The target is sepiapterin reductase: MSRQSSKLESNGHVDAPMYNMNGLHDRECWEKTKFGDLTLDATNWHNNSSLGTVLCVITGASRGFGRSLAWELCTRVTRGSALLLVARTEQALRVLAEELTLQYPEIGVKWVAADLGTADGVRKTIQAAQELNGWDTAQRILIVNNAGSLGDITKSFVDFTDPLEVDRYFSFNVSSTLCLTSSLLKIFQGRPGLQRLVVNLTSLAAQQPFKSCTLYCAGKAAREMMFKVLAEEEKDVQVLNYSPGPLDSSMQEQMRNHTADPDARLHFINLQESGQLVDCHVSAKKMLDILQGDAFISGKPVDFFD

The starting design is a 78-residue helical minibinder: MSEEEAAEIRRTAAQMDDAIEDYFFKGDPAAADRAIELAKRLPPVLYRKGLMFLFQWAKYMGMDDKAEEFYRVYEAAR

Here is the predicted structure of the unmutated complex.
Amino acid sequence: MSRQSSKLESNGHVDAPMYNMNGLHDRECWEKTKFGDLTLDATNWHNNSSLGTVLCVITGASRGFGRSLAWELCTRVTRGSALLLVARTEQALRVLAEELTLQYPEIGVKWVAADLGTADGVRKTIQAAQELNGWDTAQRILIVNNAGSLGDITKSFVDFTDPLEVDRYFSFNVSSTLCLTSSLLKIFQGRPGLQRLVVNLTSLAAQQPFKSCTLYCAGKAAREMMFKVLAEEEKDVQVLNYSPGPLDSSMQEQMRNHTADPDARLHFINLQESGQLVDCHVSAKKMLDILQGDAFISGKPVDFFD
Amino acid sequence: MSEEEAAEIRRTAAQMDDAIEDYFFKGDPAAADRAIELAKRLPPVLYRKGLMFLFQWAKYMGMDDKAEEFYRVYEAAR
């Protein structure tokens, strides 16, 4: 079969030496990665650690949904897990990492202050992820593309005349998610027994137009489609396009206060006044429940309200 | 989960490991279907994890047609 067609020459995969060698490495990998060992966590299902040992990268981690997710994730992982917290604000990241380390001393929490809208910020983030401990024993890789921004919601479509402003928006909100995810998946290559999970925080705005949200809608639509392509191409990567609902967050506050279109602004005001905003921890818990239950179709968007 | 249920899961997983080894390392073609049948006896989440594990091994071993077959079973087990 494939061994005869390509393996007389003993060619292996150079990037993953343990997986590139022939039968000896395959046997050694099998001896270390039995399905029975993977089921041990499930037979302890009533324990708090249902995701096992996880290496996680969270972008936009210093506030809002990303911050809440970091806290909720720590209640669901076991000793030896590692988190990389990514955001622009070094002080907020340091404080969060210190708080998490105090409460969960057996989880390796690291952070990198980086502007993902720049090539240097993406490179710093990739390097920090490569330096996480526990890759060789991790049961799961979790990449959460949560960083995002609204763009200038005081503008309508016809007001966006500066290509540099538009390019900067897409560099941060779109290009960075693609390049970071691709690079991390090349570093953290698949192996039997490793679950690789990629989350893209999407929005109803990816599917429906909202006035005063030209860049936000376009960015979320681009992200949602890019991660659907990932799901089609990489079957050993499970992709969750998660719409977290209208979160009680600074982003919603900006929408209420600064959206130029009066009908759209009234809509956001009504969401708050009618009690329809969702707590970030509640939505983060739901996302983690979805990942733990493995009850989603890779690439298919899932909404908090579903 | 009762102790009895947990013990049964562990026994089934061990039998599944035997079938996986028989298939991928000992050349028993019938063992692939046995591994799937054993996985079906597990709770739904573990059934799907077992099928993904089979897919990953087939992919790792370069068995593209079999990997595609395991993946279709995995999708159907949703």

The site has a nonpolar patch around target Trp30, Phe35, Leu38 and Pro192, bordered by charged residues such as Asp26, Asp41, Arg140, Lys235, Asp236 and Asp294. The binder meets it mainly through helices 1 and 3. All structures and binding effects described here come from computation, not measurement.

## Candidate 1: A13R

Binder Ala13, in helix 1, rests against target Phe35. With A13R, the predicted affinity stays about where it was. The arginine keeps that contact, reaches target Gly36 and hydrogen-bonds to Thr39. The cost of ordering a long side chain may cancel these gains, and the edit is not kept.

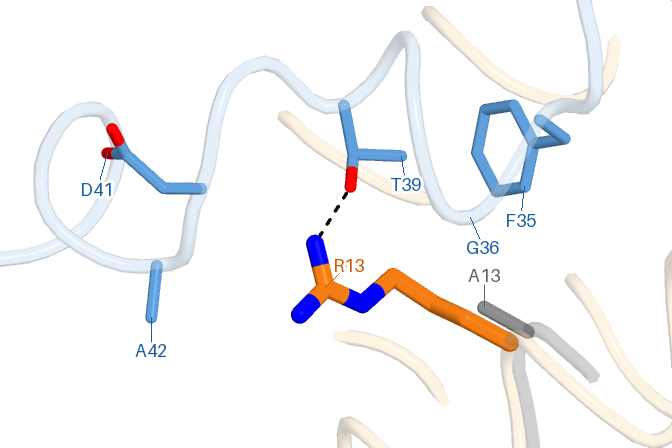
A13R near target Phe35, Gly36 and Thr39, with the old side chain gray, the new one orange and target residues blue. Here and below, any dashes link polar atoms that lie close in one sampled model; the discussion ignores those that don't recur across predictions.

## Candidate 2: R10K and F53G

Binder Arg10 grazes target Leu40 and Thr43, while Phe53, in helix 3, lies across the nonpolar patch. The variant is predicted to bind about equally well. Lys10 settles against target Ala42 and Thr43, and Gly53 gives up almost all contact. The binder shifts and helix 1 picks up target Leu38, which may compensate. Neither edit is kept.

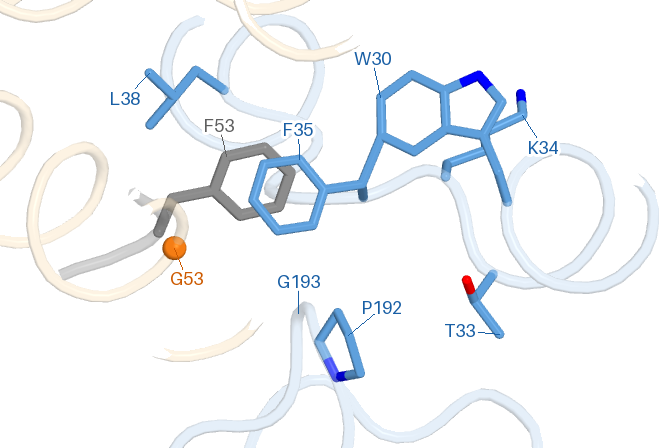
F53G among target Trp30, Phe35, Leu38 and Pro192.

## Candidate 3: F53W

Binder Phe53, on that same patch, now changes alone. With F53W, the modelled complex seems more loosely bound. Tryptophan touches most of the same target residues but loses Pro192, so the larger ring probably fits less well. The starting design stands.

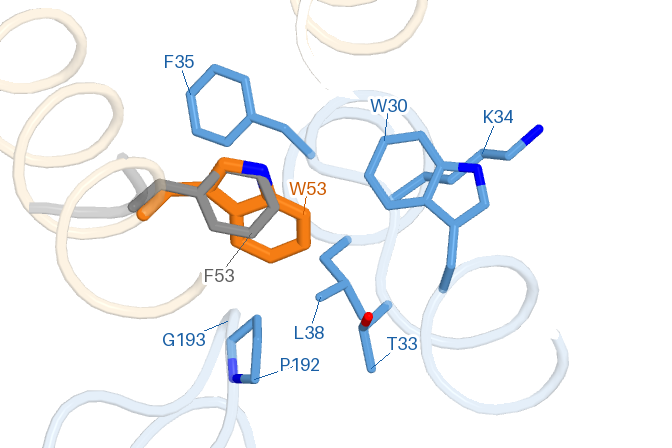
F53W beside target Trp30, Phe35, Pro192 and Gly193.

## Candidate 4: F25V, G50E, F53L and Y60S

Binder Phe25 touches target Asp26, Arg27 and Trp30. In helix 3, Gly50 grazes target Phe35, Phe53 covers the patch, and Tyr60 meets target Pro192 and hydrogen-bonds to Asp26. In this mutant, predicted binding is greatly diminished. No reliable pose emerges, so contacts cannot explain the loss. Shrinking three aromatics and placing a charge near the patch are both plausible causes. All four edits are dropped.

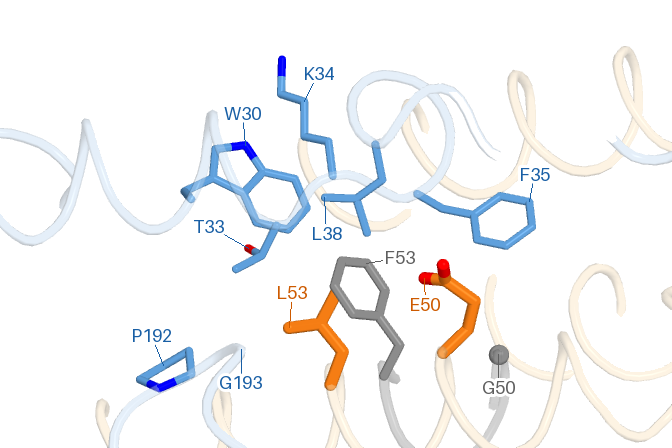
F53L and G50E near target Trp30, Phe35 and Leu38.

## Candidate 5: M52F

Binder Met52, in helix 3, only brushes target Lys235 and Gln238. The prediction suggests that the M52F variant binds more strongly than the best design so far. Phe52 lies against target Asp236 and Gln238, and its rigid ring probably fills space that methionine leaves open. Binder Tyr60 also gains a hydrogen bond to target His25, while binder Lys59 trades its salt bridge with target Asp236 for simple packing. M52F is carried forward.

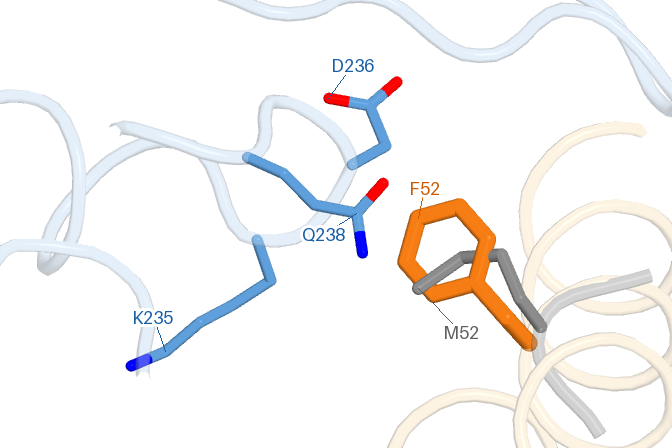
M52F beside target Lys235, Asp236 and Gln238.

## Candidate 6: R10K and K49R

Binder Arg10 now rests on target Thr43, and Lys49, in helix 3, sits near the like charge of target Arg140. Grafting both edits onto the best design so far improves its predicted grip. In a shifted pose, Arg49 remains near target Arg140 but forms a salt bridge with Asp41 and a hydrogen bond to the Gln292 backbone. Lys10 makes little contact. Arginine's reach and multiple hydrogen-bond donors offer a likely explanation, though neither edit is tested alone. Both are carried forward.

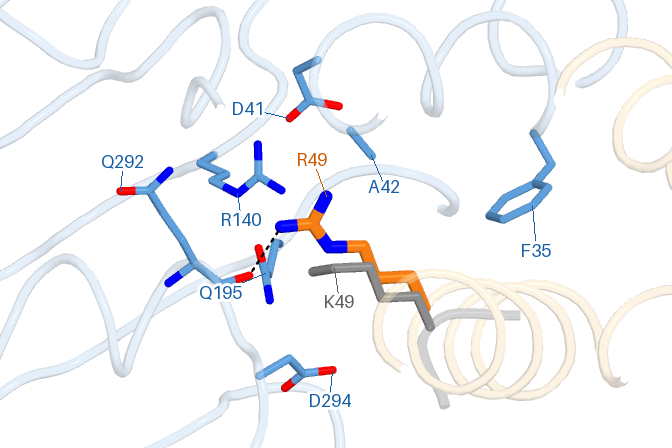
K49R among target Asp41, Arg140 and Gln292.

## Candidate 7: D17N, R49K, F52M and Y60W

Binder Asp17 hydrogen-bonds to the target backbone at Phe35 and Gly36, and binder Tyr60 to target Asp26. Arg49 and Phe52 hold the contacts just described. With these four edits, predicted affinity falls. Lys49 lacks the salt bridge, Met52 makes only light contact, and Asn17 loses the bond to target Gly36, while Trp60 still bonds to target Asp26. The two reversions may account for much of the loss. Nothing is kept.

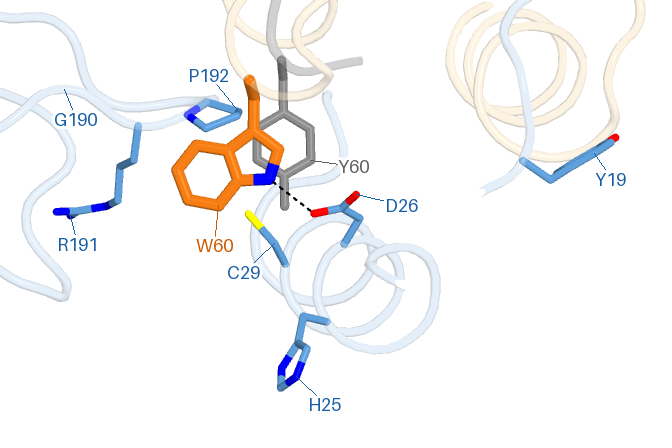
Y60W near target Asp26, Cys29, Arg191 and Pro192.

## Candidate 8: R49Q and Y71F

Binder Arg49 pairs with target Asp41, and Tyr71, in helix 4, leans on target Lys235. The variant is expected to bind worse. Phe71 keeps its contact, but Gln49 only touches target Phe35, and binder Arg48 loses its salt bridge to target Asp294. Lost charge pairing is the likely reason, and both edits are dropped.

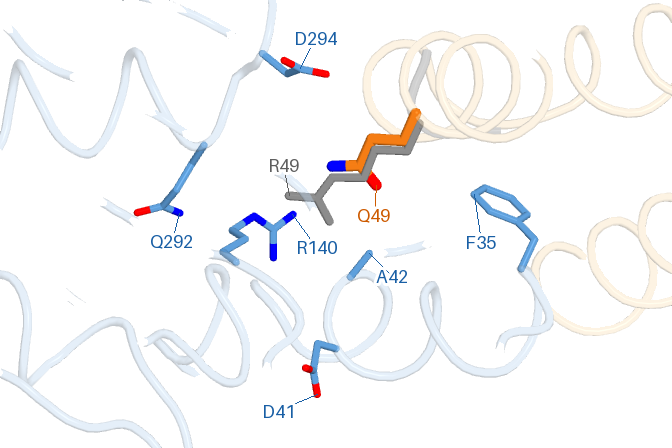
R49Q near target Phe35, Asp41 and Asp294.

## Candidate 9: I20T, E21A, G50D and E75W

Binder Ile20 and Glu21 touch target Trp30, and the glutamate also pairs with target Arg27. Binder Gly50 grazes target Phe35, while binder Glu75 has no stable contact. With these edits, the modelled complex seems much more loosely bound. Thr20 and Ala21 still meet target Trp30, but the salt bridge is gone, and Trp75 reaches target Ile297. Asp50 finds no partner and may disturb packing around target Phe35, which loses binder Ala13 and Leu42. All four edits are dropped.

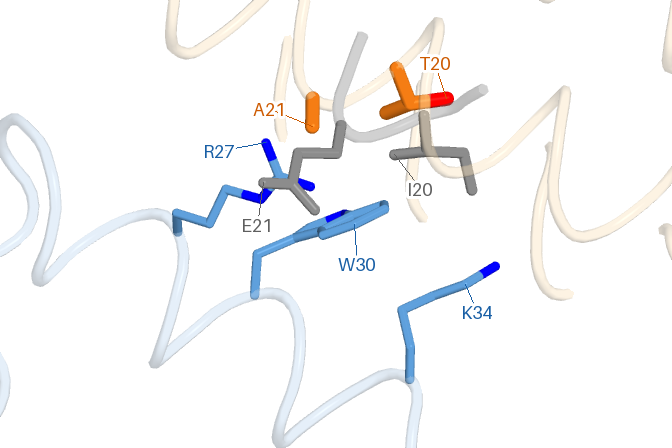
E21A and I20T beside target Arg27, Trp30 and Lys34.

## Candidate 10: D17K and A35Y

Binder Asp17 touches target Trp30, Lys34 and Phe35 and makes its backbone hydrogen bonds. Ala35, in helix 2, has no stable target contact. In this mutant, predicted binding is roughly preserved. The pose shifts, Lys17 retains only target Phe35, and Tyr35 stays unengaged. The aspartate's bonds thus appear dispensable, perhaps because they scarcely repay the cost of removing water from its charge. Neither edit is kept.

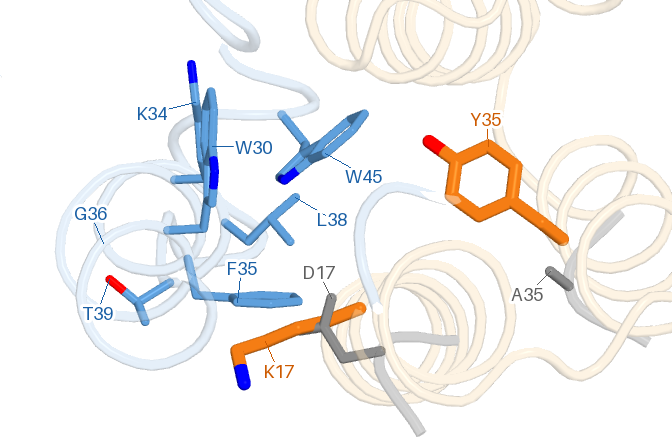
D17K and A35Y, with target Trp30, Phe35, Gly36 and Trp45.

## Candidate 11: D17K, P44G, F53L and D65E

Binder Asp17 and Phe53 both touch target Trp30, Lys34 and Phe35. Binder Pro44, in a loop, and Asp65, in helix 4, make no lasting contact. In the model, this variant seems to bind more strongly than the best design so far. Lys17 touches target Phe35, Leu53 sits against target Phe35 and Pro192, and Gly44 and Glu65 remain off the interface. These sparser contacts do not explain the gain, and no single edit can be credited. All four are carried forward.

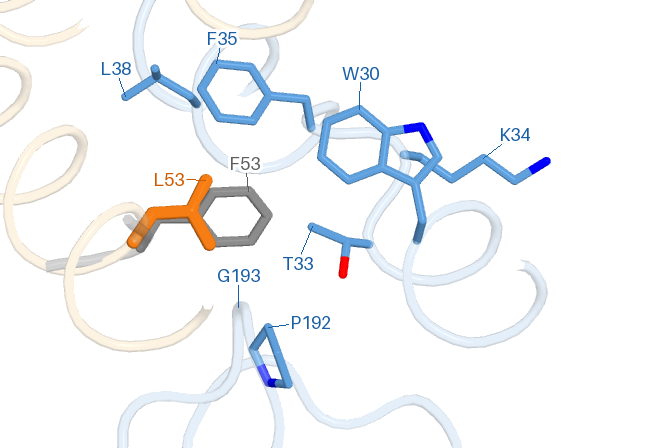
F53L among target Trp30, Phe35, Leu38 and Pro192.

## Candidate 12: R49Y and W57M

Binder Arg49 now bonds to target Gln195 as well as Asp41 and Gln292, and binder Trp57 lies against target Trp30 and Pro192. Grafting these edits onto the best design so far loosens its predicted grip. In a shifted pose, Tyr49 hydrogen-bonds to target Asp41 and the Gly193 backbone, and Met57 touches target Trp30, Phe35 and Pro192. These contacts probably cannot replace a salt bridge and a broad ring. Neither edit is kept.

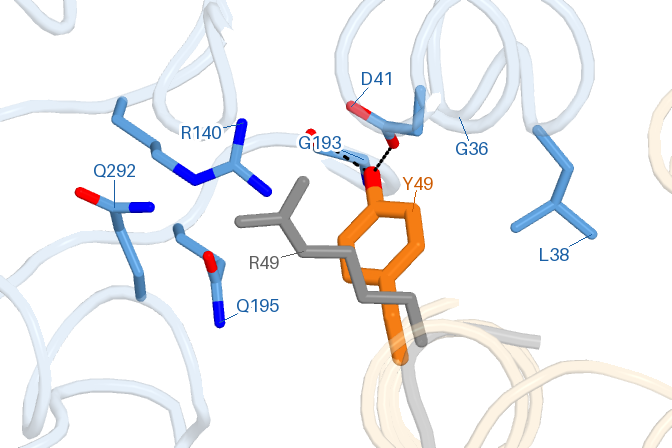
R49Y near target Leu38, Asp41, Gly193 and Gln195.

## Candidate 13: L46F, L53I, Y60L and Y71W

Binder Leu46 touches target Asp41, Ala42 and Trp45. Binder Leu53 and Tyr60 share target Pro192, and binder Tyr71 meets target Lys235. With these edits, predicted affinity falls sharply. Ile53 exchanges target Pro192 for Leu38, while the other three keep their partners. The binder shifts, and its Lys59 leaves target Asp236. Altered side-chain shapes may spoil the fit, but the contacts hardly explain so large a loss. Nothing is kept.

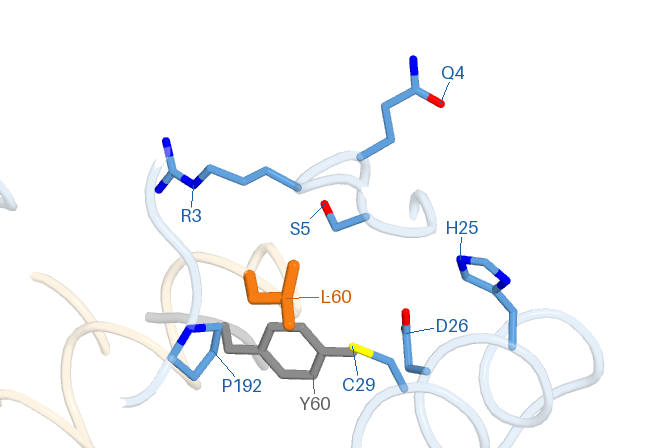
Y60L near target His25, Asp26, Cys29 and Pro192.

## Candidate 14: A13S, L42V, Q56K and M61L

Binder Ala13 and, more lightly, Leu42 touch target Leu38. Binder Gln56 hydrogen-bonds to target Asp236 and the backbone of Gly193 and Leu194, while binder Met61 has no stable contact. The variant is predicted to bind far worse, and it cannot be placed reliably on the target. Lysine cannot both donate and accept hydrogen bonds as glutamine does, which makes Q56K a suspect, though an unproven one. The edits are dropped.

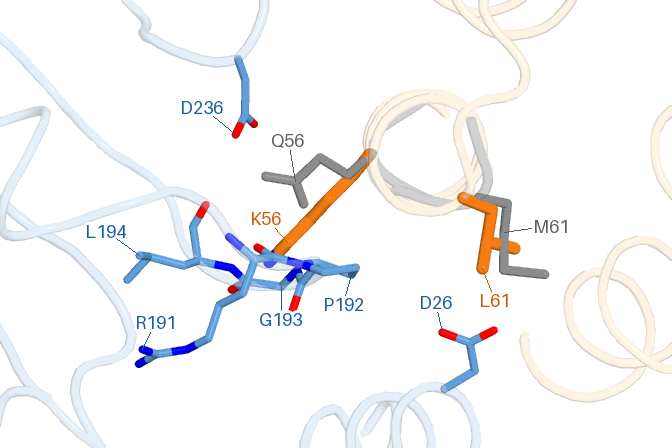
Q56K and M61L laid onto the earlier design's pose, near target Pro192, Gly193, Leu194 and Asp236.

## What the predictions favor

Candidate 11 is the overall best and is predicted to bind far better than the starting design. It carries R10K, D17K, P44G, K49R, M52F, F53L and D65E.

Its sequence is: MSEEEAAEIKRTAAQMKDAIEDYFFKGDPAAADRAIELAKRLPGVLYRRGLFLLFQWAKYMGMDEKAEEFYRVYEAAR

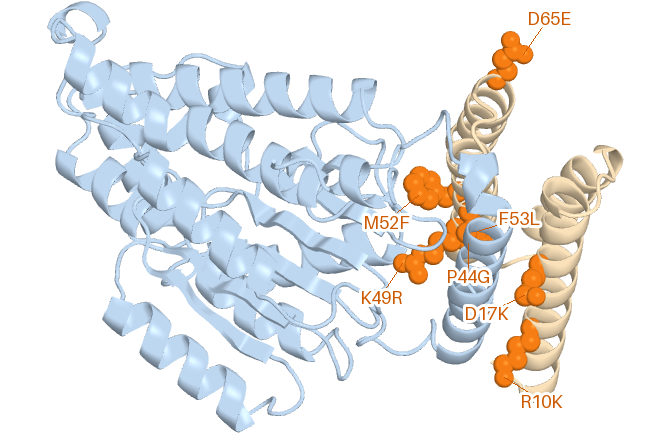
The final complex, with the target pale blue, the binder pale orange and side chains that differ from the start as orange spheres.

Binder helix 3 carries most of the modelled interface. The predictions favor phenylalanine at position 52 against target Asp236 and Gln238, the only gain traced to a single edit. They also favor arginine at 49, paired with target Asp41, since every candidate that replaces it fares worse. At 53, a moderate nonpolar side chain such as leucine suffices against target Phe35 and Pro192.

The best design also retains binder Arg48 to pair with target Asp294, Gln56 to bond to the target backbone, Trp57 and Tyr60 to cover target Pro192, and Leu46 to meet target Trp45. None of these is tested alone. Binder positions 13 and 17 appear more tolerant.

The predictions argue against tryptophan at 53 and, less certainly, against an acidic residue at 50, lysine at 56 or a nonaromatic residue at 60. They favor good fit and well-paired polar groups over simply adding contacts.